# Fitting a minibinder to an archaeal GyrI-like protein

How can a small helical protein cover greasy side chains while satisfying the charges and backbone groups around them? This site on an archaeal GyrI-like domain-containing protein poses that problem, mixing proline, leucine and phenylalanine with acidic residues and glycine-rich loops.

Target sequence: METSHVELQEIPVLRVRADMKGKGPSAAFNLLESKLPTIKGRKFYGTFQPTPDGEEYYACVVRVDSDDPRKMQLETGTIPGGWYARSKLMDWEKHLSKLPSLVEEMARTHDVDSNRPSLEFYRSQAEMHLFLPVKSHPAIEAK

Starting binder: MTLAELRDLIEEIIEKEDDYNKEEKKKVWKEYIEAMKGVDVKGLTKDEAIAVLAMMLRMIFYVLFGGDADDDEIYEDYKEMLYLLLRQ

Predicted structure:
């Protein structure tokens, strides 16, 4: 698995909040996708932020100029800009058991910023990118 | 309980989950929650521990229940664990 540092610009999105009590993230993505005229070429993210009252998870799609949030009945939002540690995961569903050690390695080698959500970018059915928010530029000492 | 021991427990659950019935999944979940409460995160800052343990919690929740709990008690456990992680 490959880890790199990236600086993201703030990303405008349309989003659906997951109801983790019942329907969860997969239902949120299904609802989000159902409101799009096509999913072809669209970029999807999951955002996860633990909070004292539980968690905040959003299924997100990157906005394009042709989107009309009012007609689509979708909430607008943003993915925060800033520095992230990014790992690319190929065939990620087949390698679930490796995720704990990967996230631990990412956390030990970076200065995690818990004030921003972690991100899941679903590049394809086989490829997911995991983003861990970090406080500073990657030139700062690795742990 | 160490993080390495918690990772070993996660691997065992992932390997065996196809064989669990509904009641076994709930039992395994309860045991996992208790194990996580006692885990030693030596060498991680608070922010780092939150990132690691929240991911581990979400992963086991996904593996056992598909990311959707159909039992309110399972979700209440999940929420309480996230609260405890954020508090200490």

All structures and binding effects here are computed, with none measured experimentally. Each trial mutates the parent sequence, meaning the best binder so far.

## 1. Met55Ile

Met55, in the binder's third helix, rests against target Val103. What happens with a branched isoleucine there?

Result: Predicted binding is essentially unchanged, and the parent sequence stays. Ile55 also reaches Val103, so either hydrophobic side chain seems adequate for that contact.

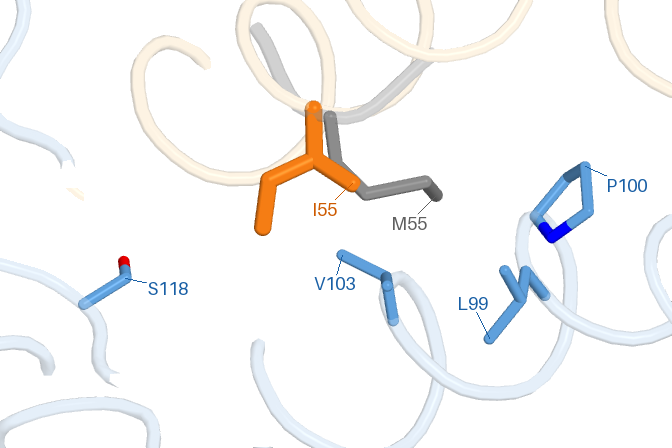
Met55Ile, with the old side chain gray, the new one orange, and target residues including Pro100 and Val103 blue. Throughout, dashed lines are the polar contacts of just the one model drawn; a bond that most other predictions lack is treated as absent in the text.

## 2. Tyr78Arg and Tyr83Arg

In helix 4, Tyr78 touches target Glu55 and Tyr83 touches target Pro52. Can arginines replace both rings?

Result: The pair is predicted to impair binding and is dropped. The binder has no reliable placement. Lost aromatic packing may outweigh any attraction to Glu55, though neither mutation is tested alone.

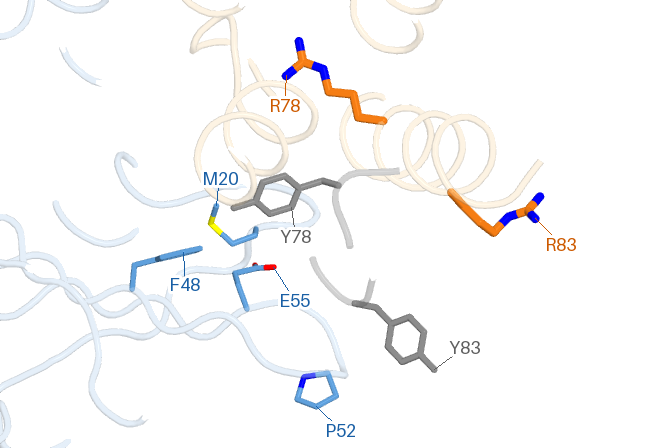
Tyr78Arg and Tyr83Arg laid onto the parent's pose, near target Met20, Phe48, Pro52 and Glu55.

## 3. Glu48Ile

Glu48 in helix 3 lies against target Ala107 and Val112. Would isoleucine suit these nonpolar neighbours?

Result: The modelled interface deteriorates, so glutamate stays. The variant's position is uncertain, but the outcome suggests that this spot needs more than a greasy side chain.

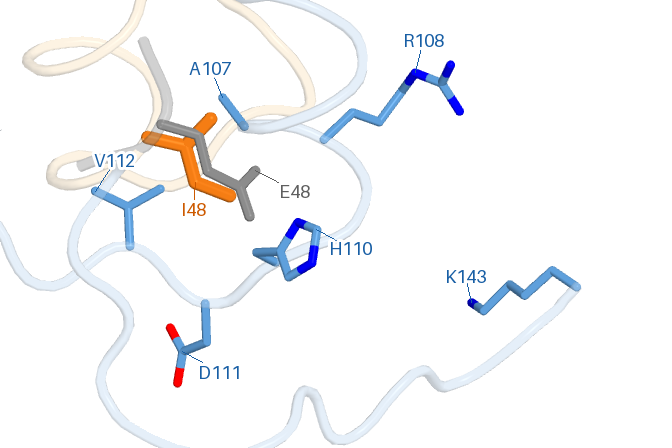
Glu48Ile beside target Ala107, His110, Asp111 and Val112.

## 4. Met59Gln

Met59 in helix 3 nestles against target Leu99 and Pro100. How does glutamine, similar in size but polar, compare?

Result: It is predicted to impair binding severely and is set aside. No dependable pose emerges. Burying an amide against hydrocarbon probably costs hydrogen bonds to water without replacing them.

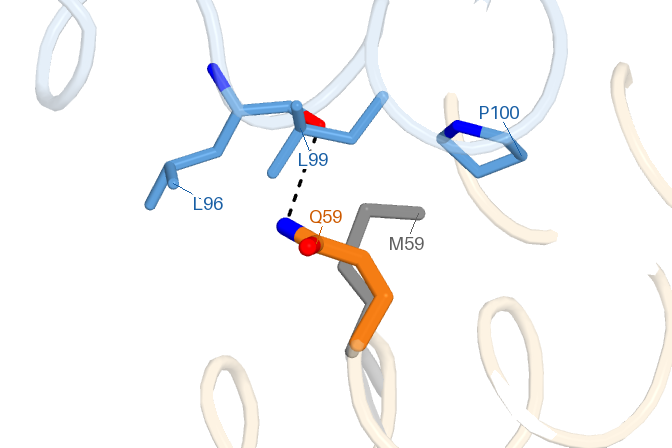
Met59Gln with target Leu96, Leu99 and Pro100.

## 5. Tyr75Leu and Tyr78Glu

On helix 4, Tyr75 meets target Met20 and Lys21, while Tyr78 meets target Glu55. What do leucine and glutamate do here?

Result: The modelled interface deteriorates sharply, and both tyrosines remain. The binder cannot be placed with confidence. Reduced packing or repulsion from Glu55 could be responsible.

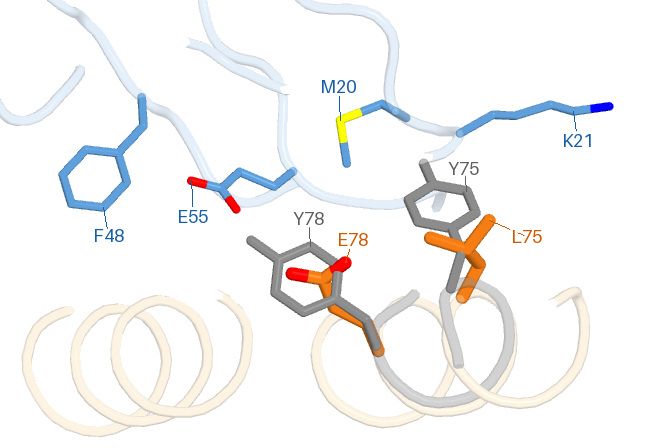
Tyr75Leu and Tyr78Glu near target Met20, Lys21, Phe48 and Glu55.

## 6. Arg58Glu

Arg58 in helix 3 lies on target Phe48 and forms a salt bridge with target Glu120. What follows from reversing its charge?

Result: The reversal is predicted to impair binding, so arginine stays. The new contacts are uncertain, but an acid would presumably repel Glu120.

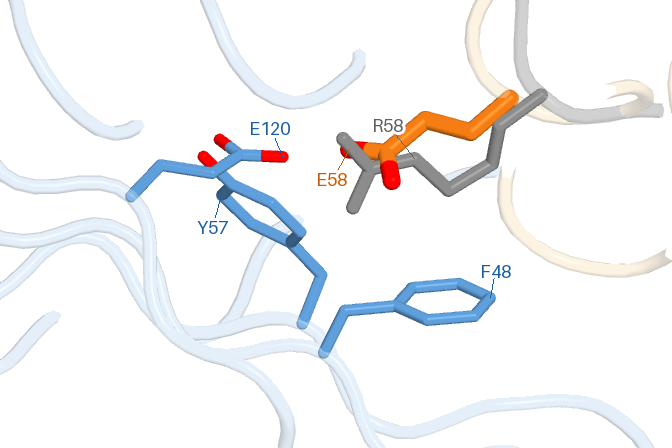
Arg58Glu with target Phe48, Tyr57 and Glu120.

## 7. Glu11Leu

Glu11 in helix 1 contacts target Ser97. Can leucine take its place?

Result: The modelled interface deteriorates, and leucine is rejected. No trustworthy pose is available, and the original contact does little to explain the loss.

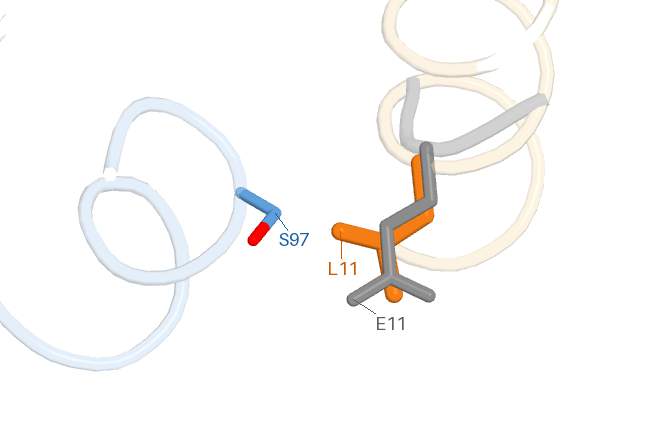
Glu11Leu beside target Ser97.

## 8. Glu48Gln

Binder Glu48 sits against target Ala107 and Val112. What if it keeps its shape but becomes a neutral amide?

Result: This is predicted to improve binding greatly, and Gln48 enters the parent sequence. It retains the packing and hydrogen-bonds to the backbone of target Ala107 and His110. Glutamine can donate hydrogen bonds to carbonyls, which likely explains its advantage over both glutamate and isoleucine.

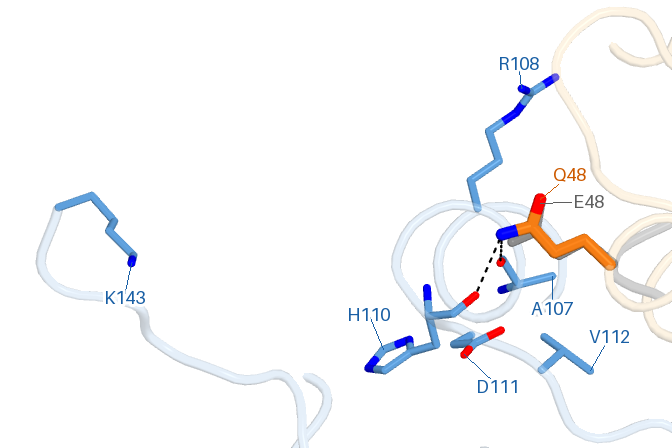
Glu48Gln beside target Ala107, His110, Asp111 and Val112.

## 9. Lys79Asp

Lys79 in helix 4 only grazes target Pro52, Asp53 and Gly54. Does switching to aspartate matter at so light a contact?

Result: The modelled interface deteriorates badly, and lysine stays. The pose becomes unreliable. Charges act at a distance, so repulsion from target Asp53 and Glu55 is plausible.

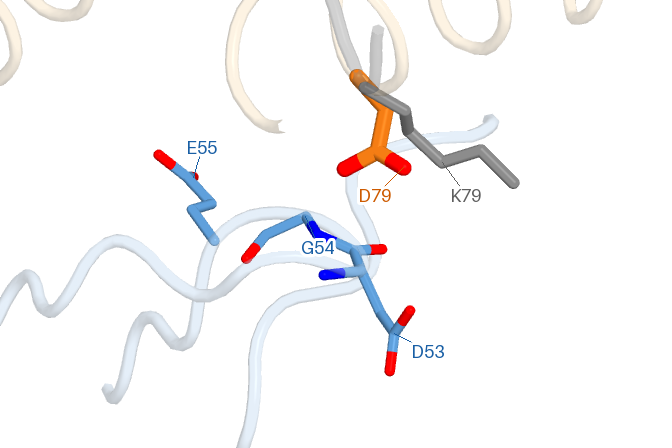
Lys79Asp laid onto the parent's pose, near target Asp53, Gly54 and Glu55.

## 10. Asp68Tyr

Asp68, in a binder loop, touches target Gly22 and hydrogen-bonds to its backbone. How does a tyrosine ring fare instead?

Result: The modelled interface improves, and Tyr68 is carried forward. The hydrogen bond disappears, but the ring spreads across target Met20, Gly22, Lys23 and Gly24. Glycines leave the backbone accessible, which probably suits a flat side chain.

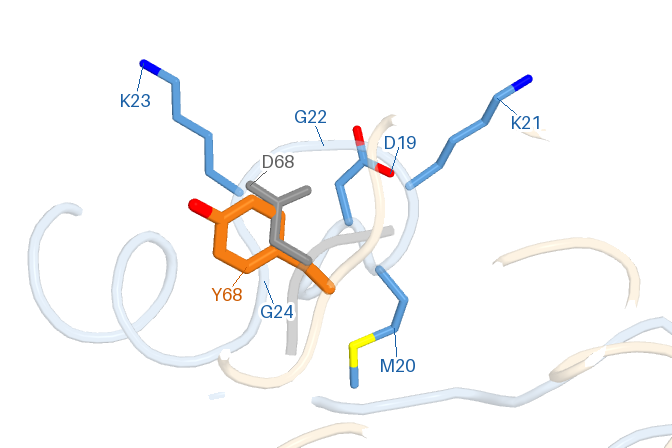
Asp68Tyr with target residues Asp19 through Gly24.

## 11. Arg7Leu and Asp70Val

Arg7 in helix 1 contacts target Pro100 and Ser101 and forms a salt bridge with Glu104. Binder loop residue Asp70 brushes target Lys21. What if both become hydrophobic?

Result: Together they are predicted to impair binding strongly, and neither is kept. Leu7 has no stable contact, Val70 skims target Gly22, and the binder shifts, losing packing at its Ile10 and Ile14. The missing salt bridge is a suspect, though this pair cannot isolate it.

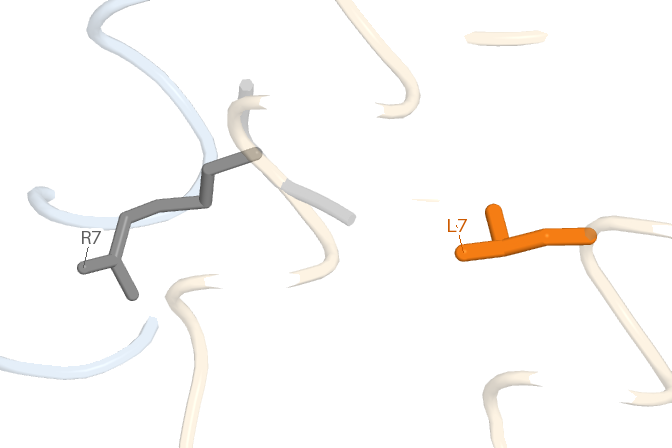
Arg7Leu, with the parent binder laid onto the variant's pose.

## 12. Met56Ile and Leu82Trp

Met56 in helix 3 touches target Pro100, and Leu82 in helix 4 touches target Phe48 and Gly54. What comes of adding a branch to one and bulk to the other?

Result: The modelled interface is about as good as before, so the parent sequence stands. Ile56 keeps Pro100, while Trp82 meets target Pro50, Gly54 and Glu55. Gains and losses across the interface may cancel.

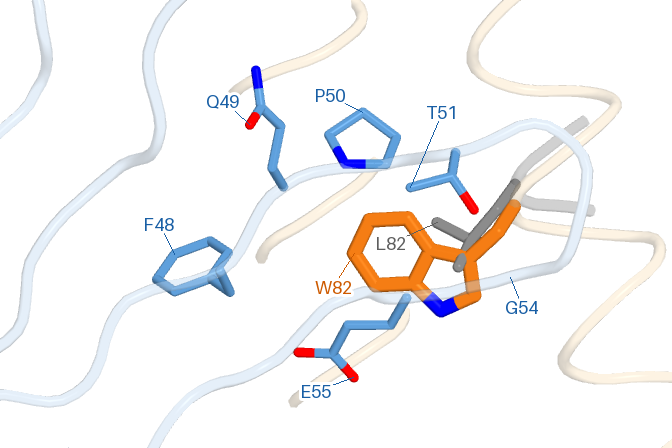
Leu82Trp among target Phe48, Pro50, Gly54 and Glu55.

## 13. Lys79Asp

With Tyr68 in the parent sequence, binder Lys79 rests against target Asp53 and Gly54. How does aspartate behave in this setting?

Result: Again it is predicted to impair binding severely and is discarded. The pose is unresolved, and the repeat supports the inference that this acidic loop disfavors another acid.

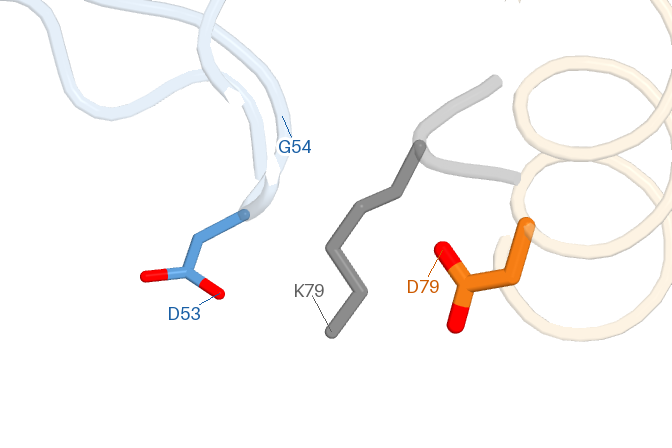
Lys79Asp laid onto the parent's pose, beside target Asp53 and Gly54.

## 14. Met55Phe and Met56Trp

In helix 3, Met55 now contacts target Val103 and Leu130, and Met56 contacts target Pro100. Is there room for aromatic rings at both?

Result: The pair is predicted to improve binding and joins the parent sequence. Both keep the earlier contacts. Phe55 adds target Phe48, while Trp56 reaches target Glu104 and hydrogen-bonds to the Pro100 backbone. Fuller packing and the indole NH may both help, but the credit cannot be divided.

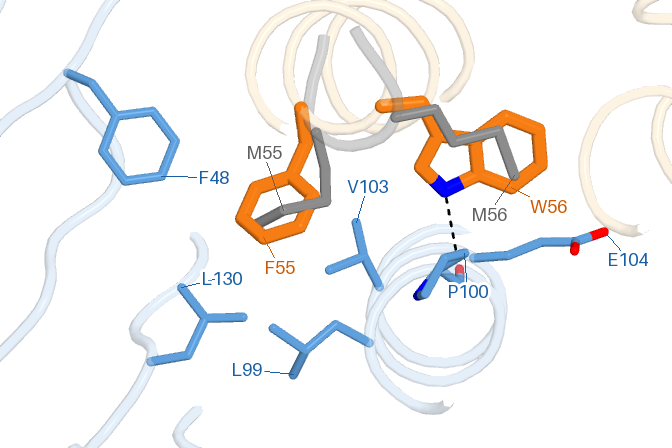
Met55Phe and Met56Trp with target Phe48, Pro100, Val103, Glu104 and Leu130.

## 15. Ile50Val

Ile50 in helix 3 makes glancing contact with target Pro50 and Ser114. What does removing one carbon do?

Result: Predicted binding holds steady, and the parent sequence is retained. Val50 grazes the same residues, suggesting that the extra carbon contributes little.

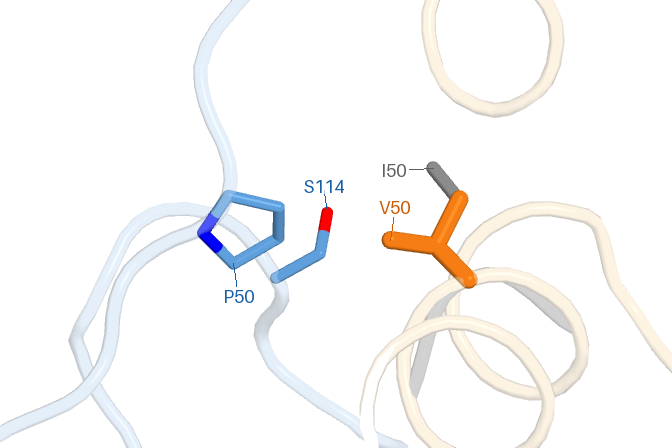
Ile50Val near target Pro50 and Ser114.

## 16. Tyr68Leu and Tyr83Trp

The binder's loop Tyr68 now covers target Gly22 and Lys23, while Tyr83 in helix 4 meets target Pro52. How do leucine and tryptophan compare?

Result: The modelled interface deteriorates greatly, so the tyrosines stay. Leu68 scarcely reaches target Lys21, and Trp83 only brushes Pro52. Both seem to fit less closely, and either could drive the loss.

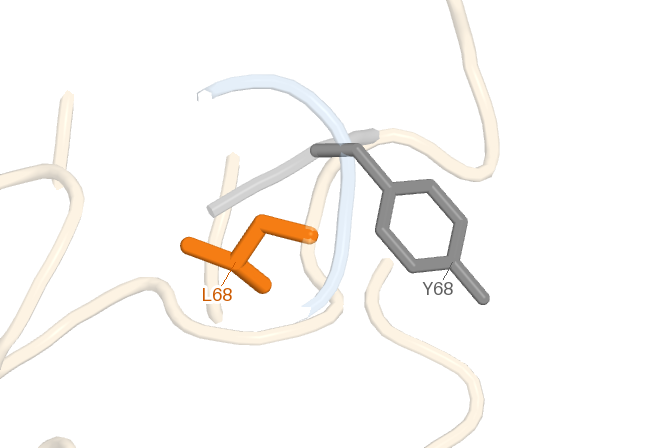
Tyr68Leu, with the parent binder laid onto the variant's pose.

## 17. Arg7Met

Arg7 in helix 1 still lies along target Pro100 and Ser101 and pairs with Glu104. Can a long, uncharged methionine substitute?

Result: Methionine is predicted to impair binding heavily and is not adopted. It finds no lasting contact, and the binder shifts, losing other helix 1 contacts. This echoes trial 11 and suggests that the salt bridge holds that helix in place.

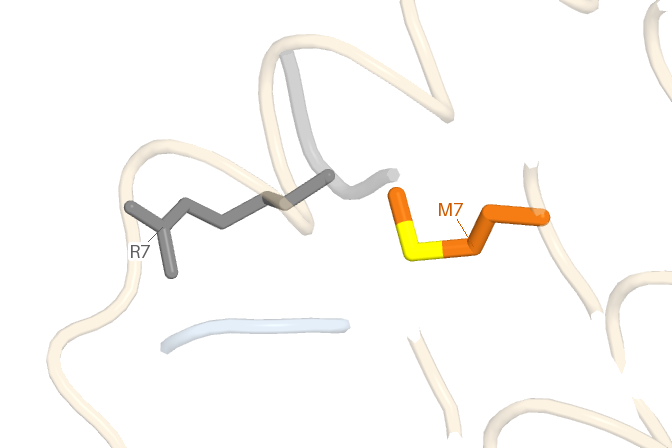
Arg7Met, with the parent binder laid onto the variant's pose.

## 18. Val52Asp

Val52 in helix 3 lightly touches target Val103, Glu104 and Ala107. What does aspartate bring?

Result: The modelled interface deteriorates, and valine stays. Asp52 hydrogen-bonds to the Glu104 backbone but sits close to that residue's negative charge. Repulsion probably outweighs the new bond.

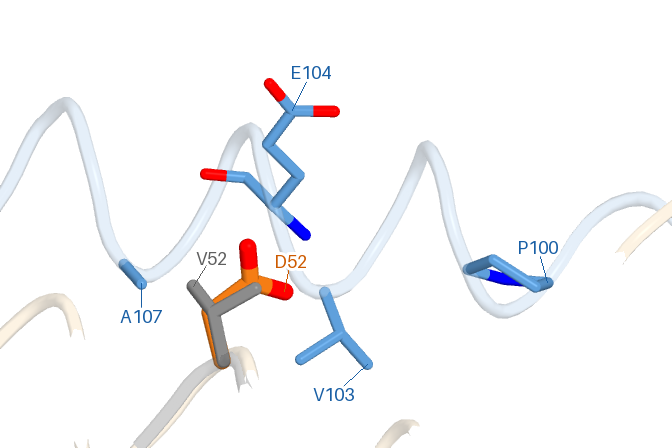
Val52Asp with target Pro100, Val103, Glu104 and Ala107.

## What this target wants

The best design combines Glu48Gln, Met55Phe, Met56Trp and Asp68Tyr. Its interface is confidently modelled, and its predicted binding is far better than that of the starting binder.

Final sequence: MTLAELRDLIEEIIEKEDDYNKEEKKKVWKEYIEAMKGVDVKGLTKDQAIAVLAFWLRMIFYVLFGGYADDDEIYEDYKEMLYLLLRQ

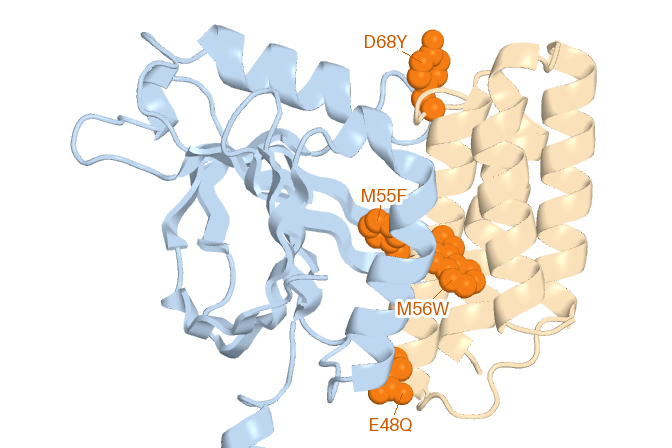
The final complex, with the target pale blue, the binder pale orange and the mutated side chains as orange spheres.

On binder helix 3, the predictions favor an amide at position 48 to bond with the target backbone, the aromatic pair at 55 and 56, and hydrophobic Met59 beside target Leu99 and Pro100. They also favor tyrosine at binder position 68, over the glycine-rich loop. The binder's tyrosines at 75, 78 and 83 appear worth keeping, although they are tested only in paired mutations.

Around this packing, the predictions favor positive binder residues facing target acids: Arg7 with Glu104, Arg58 with Glu120, and Lys79 near Asp53. In the binder, they argue against acids at 52, 58 and 79, glutamine at 59, and hydrophobic replacements at 7, 11 and 48.